Side-chain replacements in a nanobody modelled against a Paenibacillus DUF3862 protein

The starting design is a nanobody that lies across several strands of its target, a DUF3862 domain-containing protein from Paenibacillus, possibly represented by a single domain. All structures are predictions, and every change in binding comes from a computational assessment of them, with nothing measured.

Target sequence: MVAERHLPRKQAHRPKKQATITKEEFNKIENGQTYEEVAKIIGGPGELVAEAGTKGEKSHTVGYMYKGEGSPGANANFAFQDGKLVTKAQFGLK

Starting nanobody: QVKLEESGGGLVQAGRSLRLSCAASEHLSSFDGIGWFRQAPGKERESVAVIFMIGGFTSYADSVKGRFTISRDNAKKTLYLQMNSLKPEDTAVYYCAAMGKGRDDFDSWGQGTQVTVSS

Folding the sequences together gives this model.
């Protein structure tokens, strides 16, 4: 019996690193998506880097950053206004 | 054509501070983003700090968080980078770059300004 092969490859009991984003995932993300939809495409949470205004108001703005795969310091940034993606930017993703 | 001109670079001792400026040919709100990047000899260019125009929020590289602050003066069409607690590993050419409206990458670049941090 090779019961050790039953160890979950998913490693559900280990802390996950923050998700990293690829160029391909970045290209799938579209304005108008929610943070939850964006995080699902990337496969995990981003780092909250800014928040302004009051949740539930049209001016509420939230910014998330993801470290990326690619060049050193590769990253992507996503700005959500009123819960909807309004700007995405990347540097160095491959 | 957008023009960006960096200034304020120089030689500085570790632990000291330096402030970079970037003069833009257009109002900063005409971009979707503007920021600072750097390239050390023999290395690839890397992101340092960026302001997004929607919401005005900022994003920093981990290596500079708590030490560097990006800011802007819209009336002067100028972007700044305040660099405190400088380390030799901060030595690089620093570039100002802007992301035009509707783009998702940085498509306008300055010529760069050299920052050298001596131990």
């Amino acid at each position: 019996m090779v019961a050790e092969r039953h160890l979950p490859r998913k490693q559900a009991h280990r802390p996950k690193k923050q998700a990293t984003i690829t160029k391909e995932e970045f290209n799938k993300i579209e304005n108008g998506q929610t943070y939850e939809e964006v995080a699902k495409i990337i496969g995990g949470p981003g780092e909250l880097v800014a928040e302004a205004g009051t949740k539930g108001e049209k001016s509420h703005t939230v910014g998330y950053m993801y470290k990326g795969e690619g060049s050193p310091g590769a990253n992507a940034n996503f700005a959500f206004q009123d819960g909807k993606l309004v700007t995405k930017a990347q540097f160095g993703l491959k | 054509q957008v023009k960006l001109e960096e200034s304020g670079g120089g030689l500085v001792q570790a632990g000291r501070s330096l402030r970079l400026s970037c003069a833009a040919s257009e109002h900063l709100s005409s971009f979707d983003g503007i920021g600072w990047f750097r390239q050390a000899p023999g290395k690839e260019r890397e992101s340092v700090a960026v302001i997004f125009m929607i919401g005005g929020f900022t994003s920093y590289a981990d290596s500079v968080k708590g030490r560097f602050t990006i800011s802007r003066d819209n009336a002067k069409k100028t972007l700044y980078l305040q660099m405190n607690s400088l380390k030799p590993e901060d030595t690089a050419v620093y570039y100002c770059a802007a992301m035009g409206k509707g783009r998702d990458d940085f498509d306008s670049w300055g010529q760069g300004t050299q920052v050298t941090v001596s131990s």

Numbering is sequential along each chain, with no antibody scheme applied. In the nanobody's CDR2 loop, Phe52 rests on target Asn77 and Ala89, Ile54 on target Val86, and Phe57 on target Val49, Ala50, Gly63 and Ala79, while Ser59 hydrogen-bonds to target Asn77. In CDR3, Met99 meets target Ala89, and Asp104 lies against target Phe26 and Lys88 and forms a backbone hydrogen bond with target Gln90. Framework residues Phe37, Arg45, Ser47 and Trp109 gather around target Phe91, and Glu44, Asp62 and Lys65 form salt bridges with target Lys94, Lys67 and Glu47, respectively.

Each mutant is built on and compared with the template, the best design up to that point. All replacements are in the nanobody, and residues of its partner are marked as the target's.

The Thr58Leu/Phe106Ile mutant has reduced predicted binding. Position 58 is peripheral, with threonine grazing target Val49 and Ala50 and leucine only Val49. In CDR3, Phe106 merely brushes target Gln90, whereas Ile106 packs against target Phe91. Asp105 gains a hydrogen bond to target Gln90, but Arg45 loses target Phe91 and Asp104 loses target Lys88. These losses may outweigh the gains, although the two replacements cannot be separated here. Neither is kept.

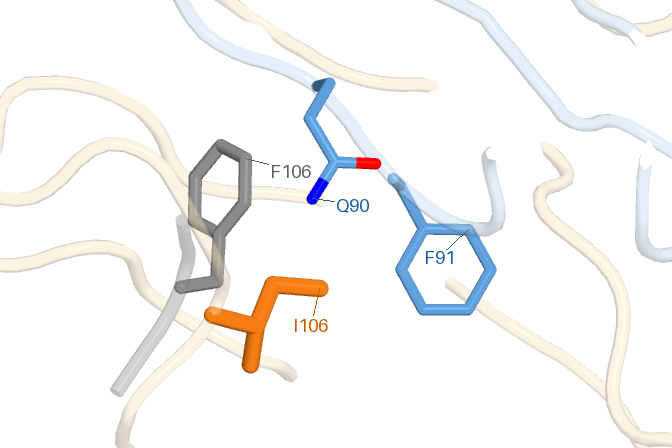
Phe106Ile near target Gln90 and Phe91, with the old side chain in gray, the new one in orange and target residues in blue. Each close-up shows one of several predicted models, with close polar atoms joined by dashes; the text goes by what most predictions agree on, which may be fewer bonds.

With Asp32Asn/Phe52Met/Met99Gly, predicted affinity increases. Asp32, in CDR1, has no lasting contact, but Asn32 hydrogen-bonds to target Thr87 and to the backbone of target Lys88. An amide can donate hydrogen bonds as well as accept them, which may suit this strand better than a carboxylate. Met52 retains the packing on target Asn77 and Ala89, and Gly99 gives up the contact with Ala89. Nearby, Ile54 gains target Thr87 and Ser59 gains target Met65. The new hydrogen bonds are a plausible contributor, but the result belongs to all three replacements, which enter the template together.

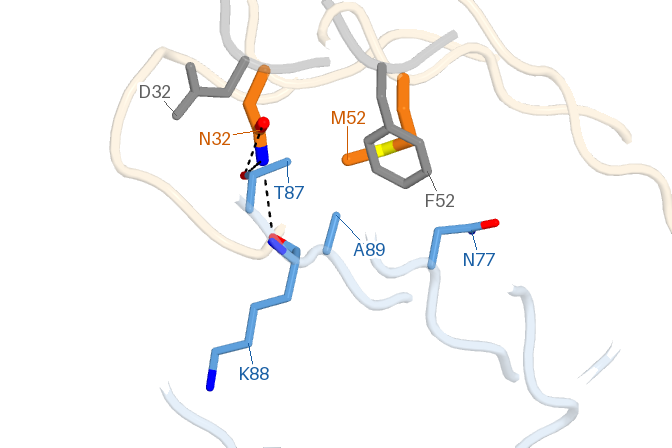
Phe52Met and Asp32Asn with target Asn77, Thr87, Lys88 and Ala89.

Ile54Trp/Ser59Phe is predicted to diminish binding sharply. In the template, Ile54 fits against target Ala79, Val86 and Thr87, and Ser59 touches target Met65 while hydrogen-bonding to target Asn77. The mutant cannot be placed reliably, so its contacts are unknown. Both replacements add a large ring at an occupied site, and phenylalanine also lacks the serine hydroxyl, so crowding or a lost hydrogen bond could be responsible. The template stands.

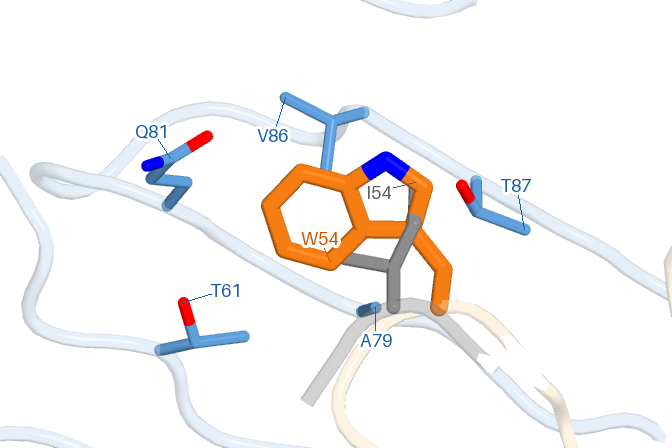
Ile54Trp with target Thr61, Ala79, Gln81, Val86 and Thr87.

Met52Phe/Gly100Leu is much less likely to bind, by the model, and is discarded. Phe52 meets the same target residues as methionine, Asn77 and Ala89, and CDR3 position 100 makes no persistent contact as either glycine or leucine. The only loss is the packing of Ser59 on target Met65, which does little to explain so large a drop.

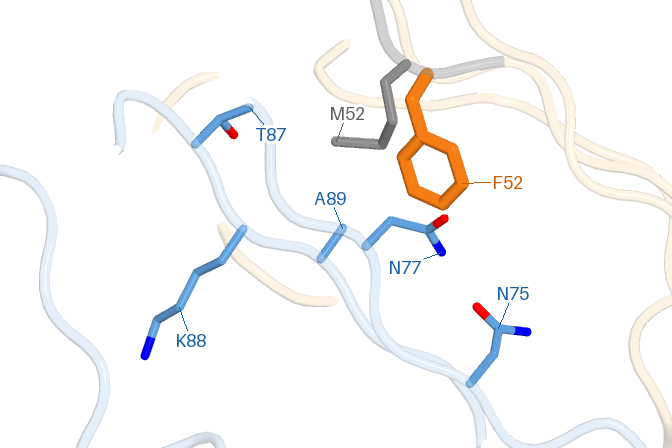
Met52Phe with target Asn75, Asn77, Thr87, Lys88 and Ala89.

Predicted binding is improved in the Phe31Leu/Phe57Ile mutant. Neither side chain at CDR1 position 31 stays in contact with the target. Ile57 keeps target Ala50, Gly63 and Ala79 and lets go of Val49, while Met52 gains target Lys88 and framework Glu46 loses target Pro72. A compact aliphatic group may sit better than a ring on this patch of small residues, though an indirect contribution from Leu31 is possible. Both replacements are carried forward.

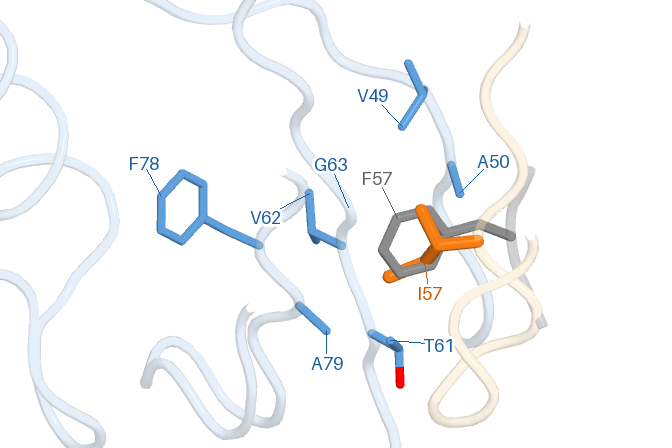
Phe57Ile with target residues including Val49, Ala50, Gly63 and Ala79.

For Asn32Ser/Met52Phe/Gly99Lys, predicted affinity decreases steeply, and no dependable binding geometry emerges. Serine may be too short to reproduce the hydrogen bonds of Asn32 to target Thr87 and Lys88. Phenylalanine puts a rigid ring where flexible Met52 lies along target Asn77, Lys88 and Ala89, and lysine adds bulk and charge where Gly99 has no steady partner. Any of these could contribute, and none is retained.

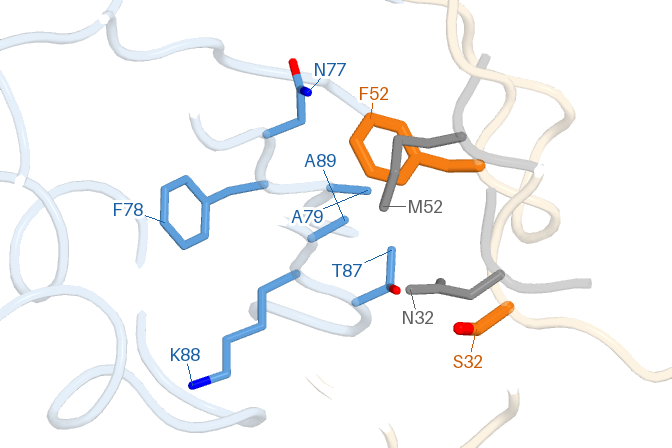
Met52Phe and Asn32Ser with target residues including Asn77, Thr87, Lys88 and Ala89.

The single replacement Ile57Thr reduces predicted binding. Threonine still meets target Ala50 and Gly63 but no longer reaches Ala79. It is branched like isoleucine, yet smaller and polar, so the result suggests that this patch favors a more complete nonpolar cover. Ile57 stays.

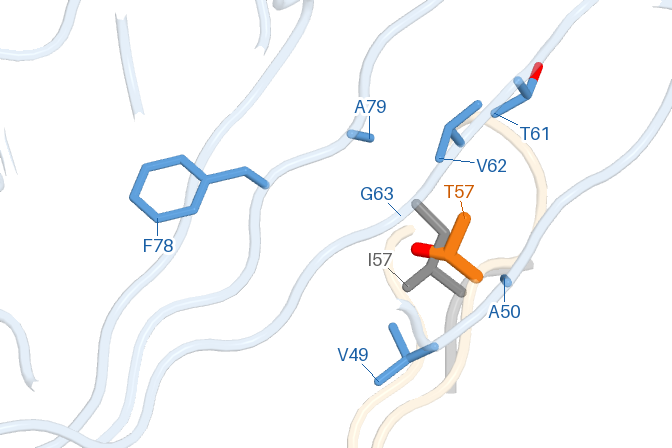
Ile57Thr with target residues including Ala50, Gly63 and Ala79.

The model rates Gly55Tyr/Ser59Arg/Arg103Gln as far less likely to bind, and the template is unaltered. Before the change, Gly55 only skims target Thr61 and Arg103 only skims target Lys88, whereas Ser59 engages target Met65 and Asn77. The mutant has no trustworthy placement to compare. Tyrosine could strain the CDR2 turn, and arginine could overfill the serine site. Both mutants that enlarge Ser59 fare poorly in the predictions, although neither isolates that change.

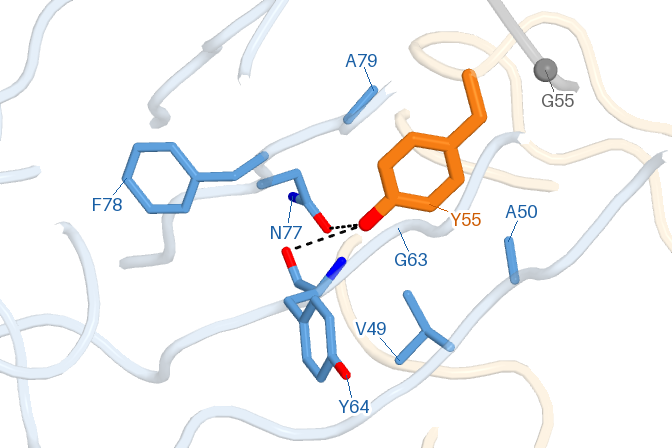
Gly55Tyr with target residues including Val49, Ala50, Gly63 and Ala79.

Gly100Leu on its own is predicted to boost binding and joins the template. Neither residue holds a contact with the target, so the contacts offer no explanation. Leucine might restrict the flexibility of CDR3 or pack within the nanobody. The result points to Phe52 as the likelier liability in Met52Phe/Gly100Leu, with the caveat that the template has since changed at positions 31 and 57.

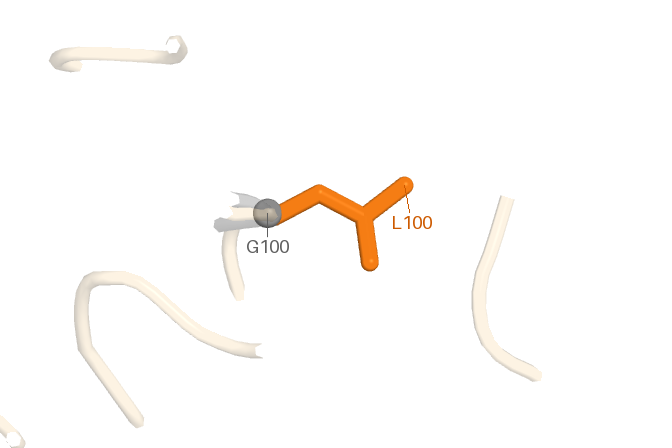
Gly100Leu, with no target residue near enough to be drawn.

Asn32Asp causes a large decrease in predicted affinity and is not adopted. The hydrogen bonds to target Thr87 and the backbone of target Lys88 disappear, leaving only a glancing contact with Thr87, and Asp104 also loses its packing on Lys88. Because the two side chains are nearly the same shape, the difference is probably chemical. Aspartate cannot donate a hydrogen bond to a backbone carbonyl, and its charge is costly to shield from water. This isolated change supports a role for Asn32 in the earlier gain from Asp32Asn/Phe52Met/Met99Gly.

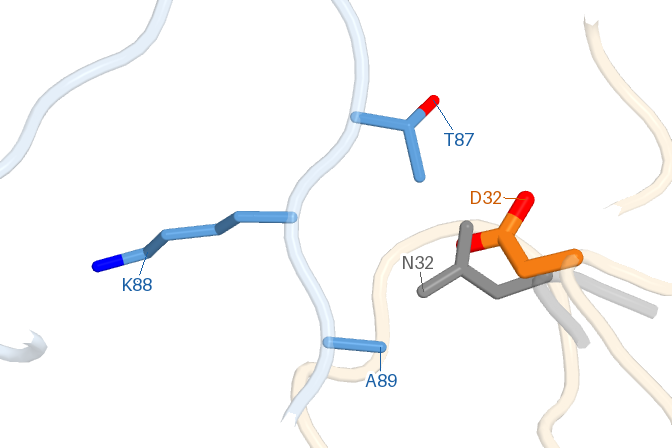
Asn32Asp with target Thr87, Lys88 and Ala89.

Gly33Ala makes the nanobody more likely to bind, by the model. Glycine at this CDR1 position has no stable contact, and the added methyl group only brushes target Ala89. More happens in the framework, where Glu46 now packs on target Gly73 and Ser47 forms a backbone hydrogen bond with the same residue. Alanine may steady the nanobody or shift its seating enough to engage this target loop. The mutant becomes the template.

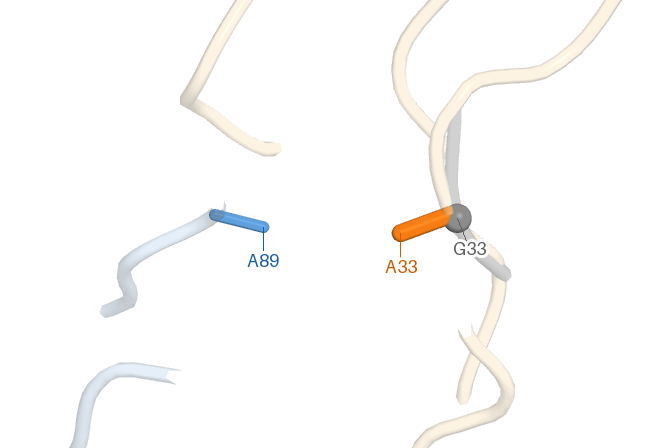
Gly33Ala beside target Ala89.

When Ile57Thr is made in this template, predicted binding is reduced. Ile57 now covers target Ala50, Thr61, Gly63 and Ala79, of which threonine keeps only Ala50 and Gly63. The agreement between two backgrounds strengthens the inference that the reach and nonpolar character of isoleucine matter, and it remains in place.

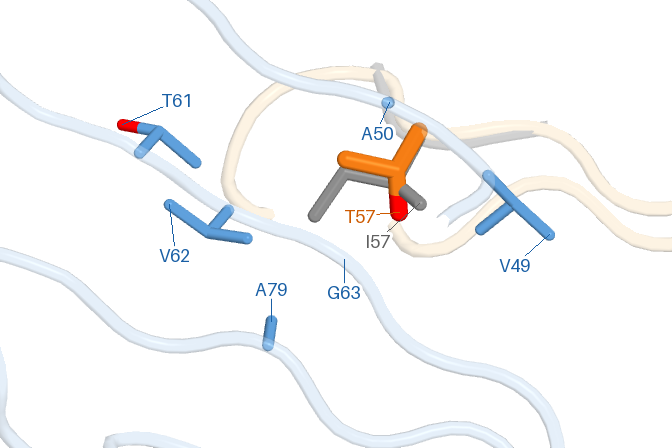
Ile57Thr with target residues including Ala50, Thr61, Gly63 and Ala79.

Phe106Ile alone is predicted to diminish binding greatly. In the current template, the Phe106 ring spans target Ala89, Gln90 and Phe91, whereas isoleucine meets only Phe91. Arg45 loses target Phe91, as it does in Thr58Leu/Phe106Ile, and Glu46 and Ser47 lose their hold on target Gly73. New contacts of Ala33 with target Phe91 and of Glu44 and Glu46 with target Pro72 evidently do not compensate. The broad ring appears to support the surrounding framework contacts as well as making its own, and it is kept.

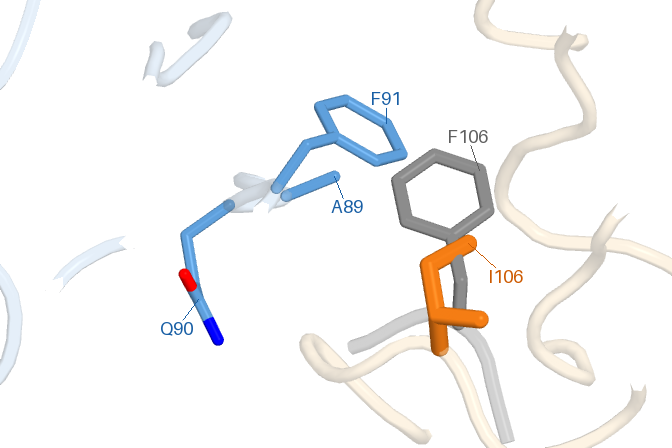
Phe106Ile with target Ala89, Gln90 and Phe91.

Predicted binding is essentially unchanged by Asp105Asn. Both side chains make only marginal contact with target Gln90, suggesting that the charge at this CDR3 position matters little, in contrast to the same exchange at position 32. The template keeps Asp105.

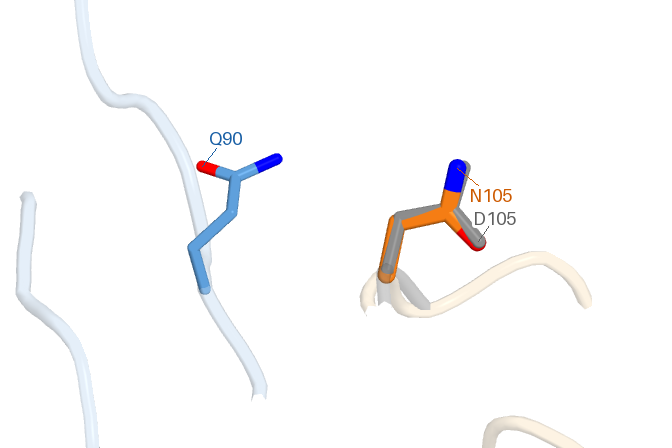
Asp105Asn beside target Gln90.

In the Asn32Leu/Thr58Ser mutant, predicted affinity decreases markedly, and the model finds no convincing arrangement of the complex. Leucine is close to asparagine in size, but its side chain cannot hydrogen-bond to target Thr87 or Lys88. Thr58 only grazes target Val49, so position 32 is the more probable cause, though the pairing leaves this unproven. Both replacements are dropped.

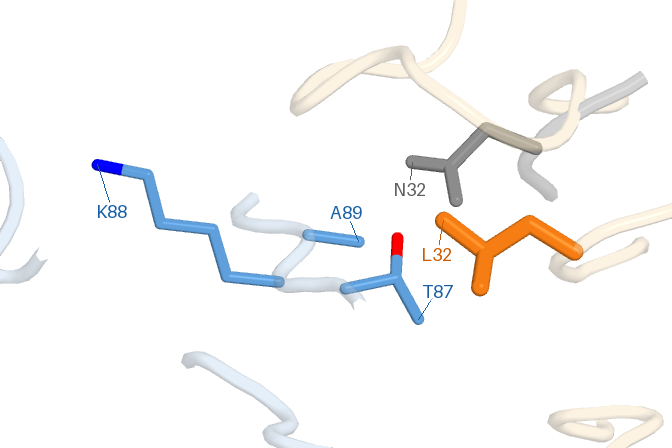
Asn32Leu with target Thr87, Lys88 and Ala89.

Asn32Asp/Ile57Phe/Leu100Gly, which restores three starting residues, has strongly reduced predicted binding and is set aside. Asp32 again forfeits the hydrogen bonds to target Thr87 and Lys88. Phe57 adds target Val49 and Phe78 but loses Thr61, and position 100 remains out of contact. Glu44 gains target Ser71 and Pro72, while Glu46 and Ser47 lose target Gly73 and Ile54 loses target Gln81. The result agrees with the single changes at positions 32 and 100, so it says little about Phe57 itself.

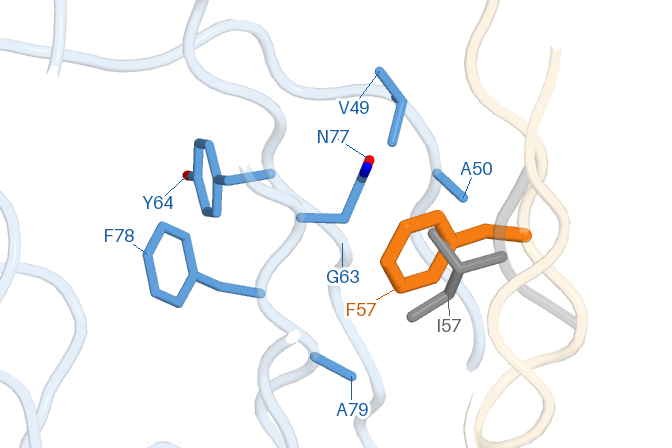
Ile57Phe with target residues including Val49, Ala50, Gly63, Phe78 and Ala79.

The best design overall is the template established by Gly33Ala, which differs from the start by Phe31Leu/Asp32Asn/Gly33Ala/Phe52Met/Phe57Ile/Met99Gly/Gly100Leu. Its predicted binding is greatly improved over the starting nanobody, and its interface is modelled with confidence.

Final nanobody: QVKLEESGGGLVQAGRSLRLSCAASEHLSSLNAIGWFRQAPGKERESVAVIMMIGGITSYADSVKGRFTISRDNAKKTLYLQMNSLKPEDTAVYYCAAGLKGRDDFDSWGQGTQVTVSS

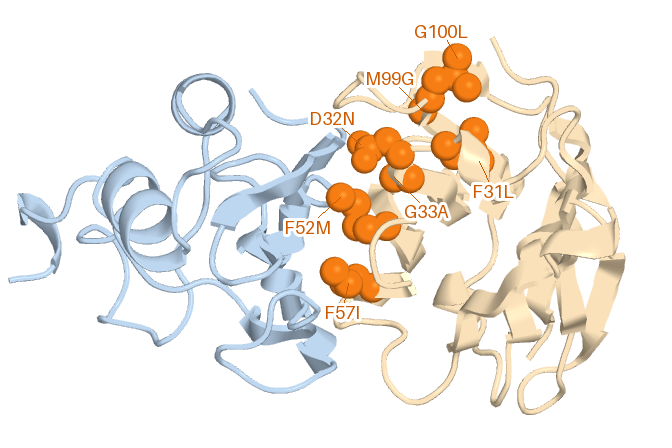
The final complex, with the target in pale blue, the nanobody in pale orange and side chains that differ from the start as orange spheres.

Against this target, the predictions favor a binder that engages the strand from target Val86 to Phe91 with both hydrogen bonds and nonpolar packing. The clearest preferences are for a neutral amide at nanobody position 32, facing target Thr87 and the Lys88 backbone, an aromatic ring at 106 over target Ala89 to Phe91, and isoleucine over threonine at 57, on target Ala50, Thr61, Gly63 and Ala79. Alanine at 33 and leucine at 100 are also favored, probably for indirect reasons. Support for flexible Met52, aliphatic Ile54 and small, polar Ser59 comes only from combined replacements. The framework cluster around target Phe91, the backbone bonds to target Gly73 and Gln90, and the salt bridges to target Glu47 and Lys67 complete the modelled interface. The predictions argue against aspartate at 32, threonine at 57 and isoleucine at 106 and, less certainly, against serine or leucine at 32 and bulky side chains at 52, 54, 55 and 59.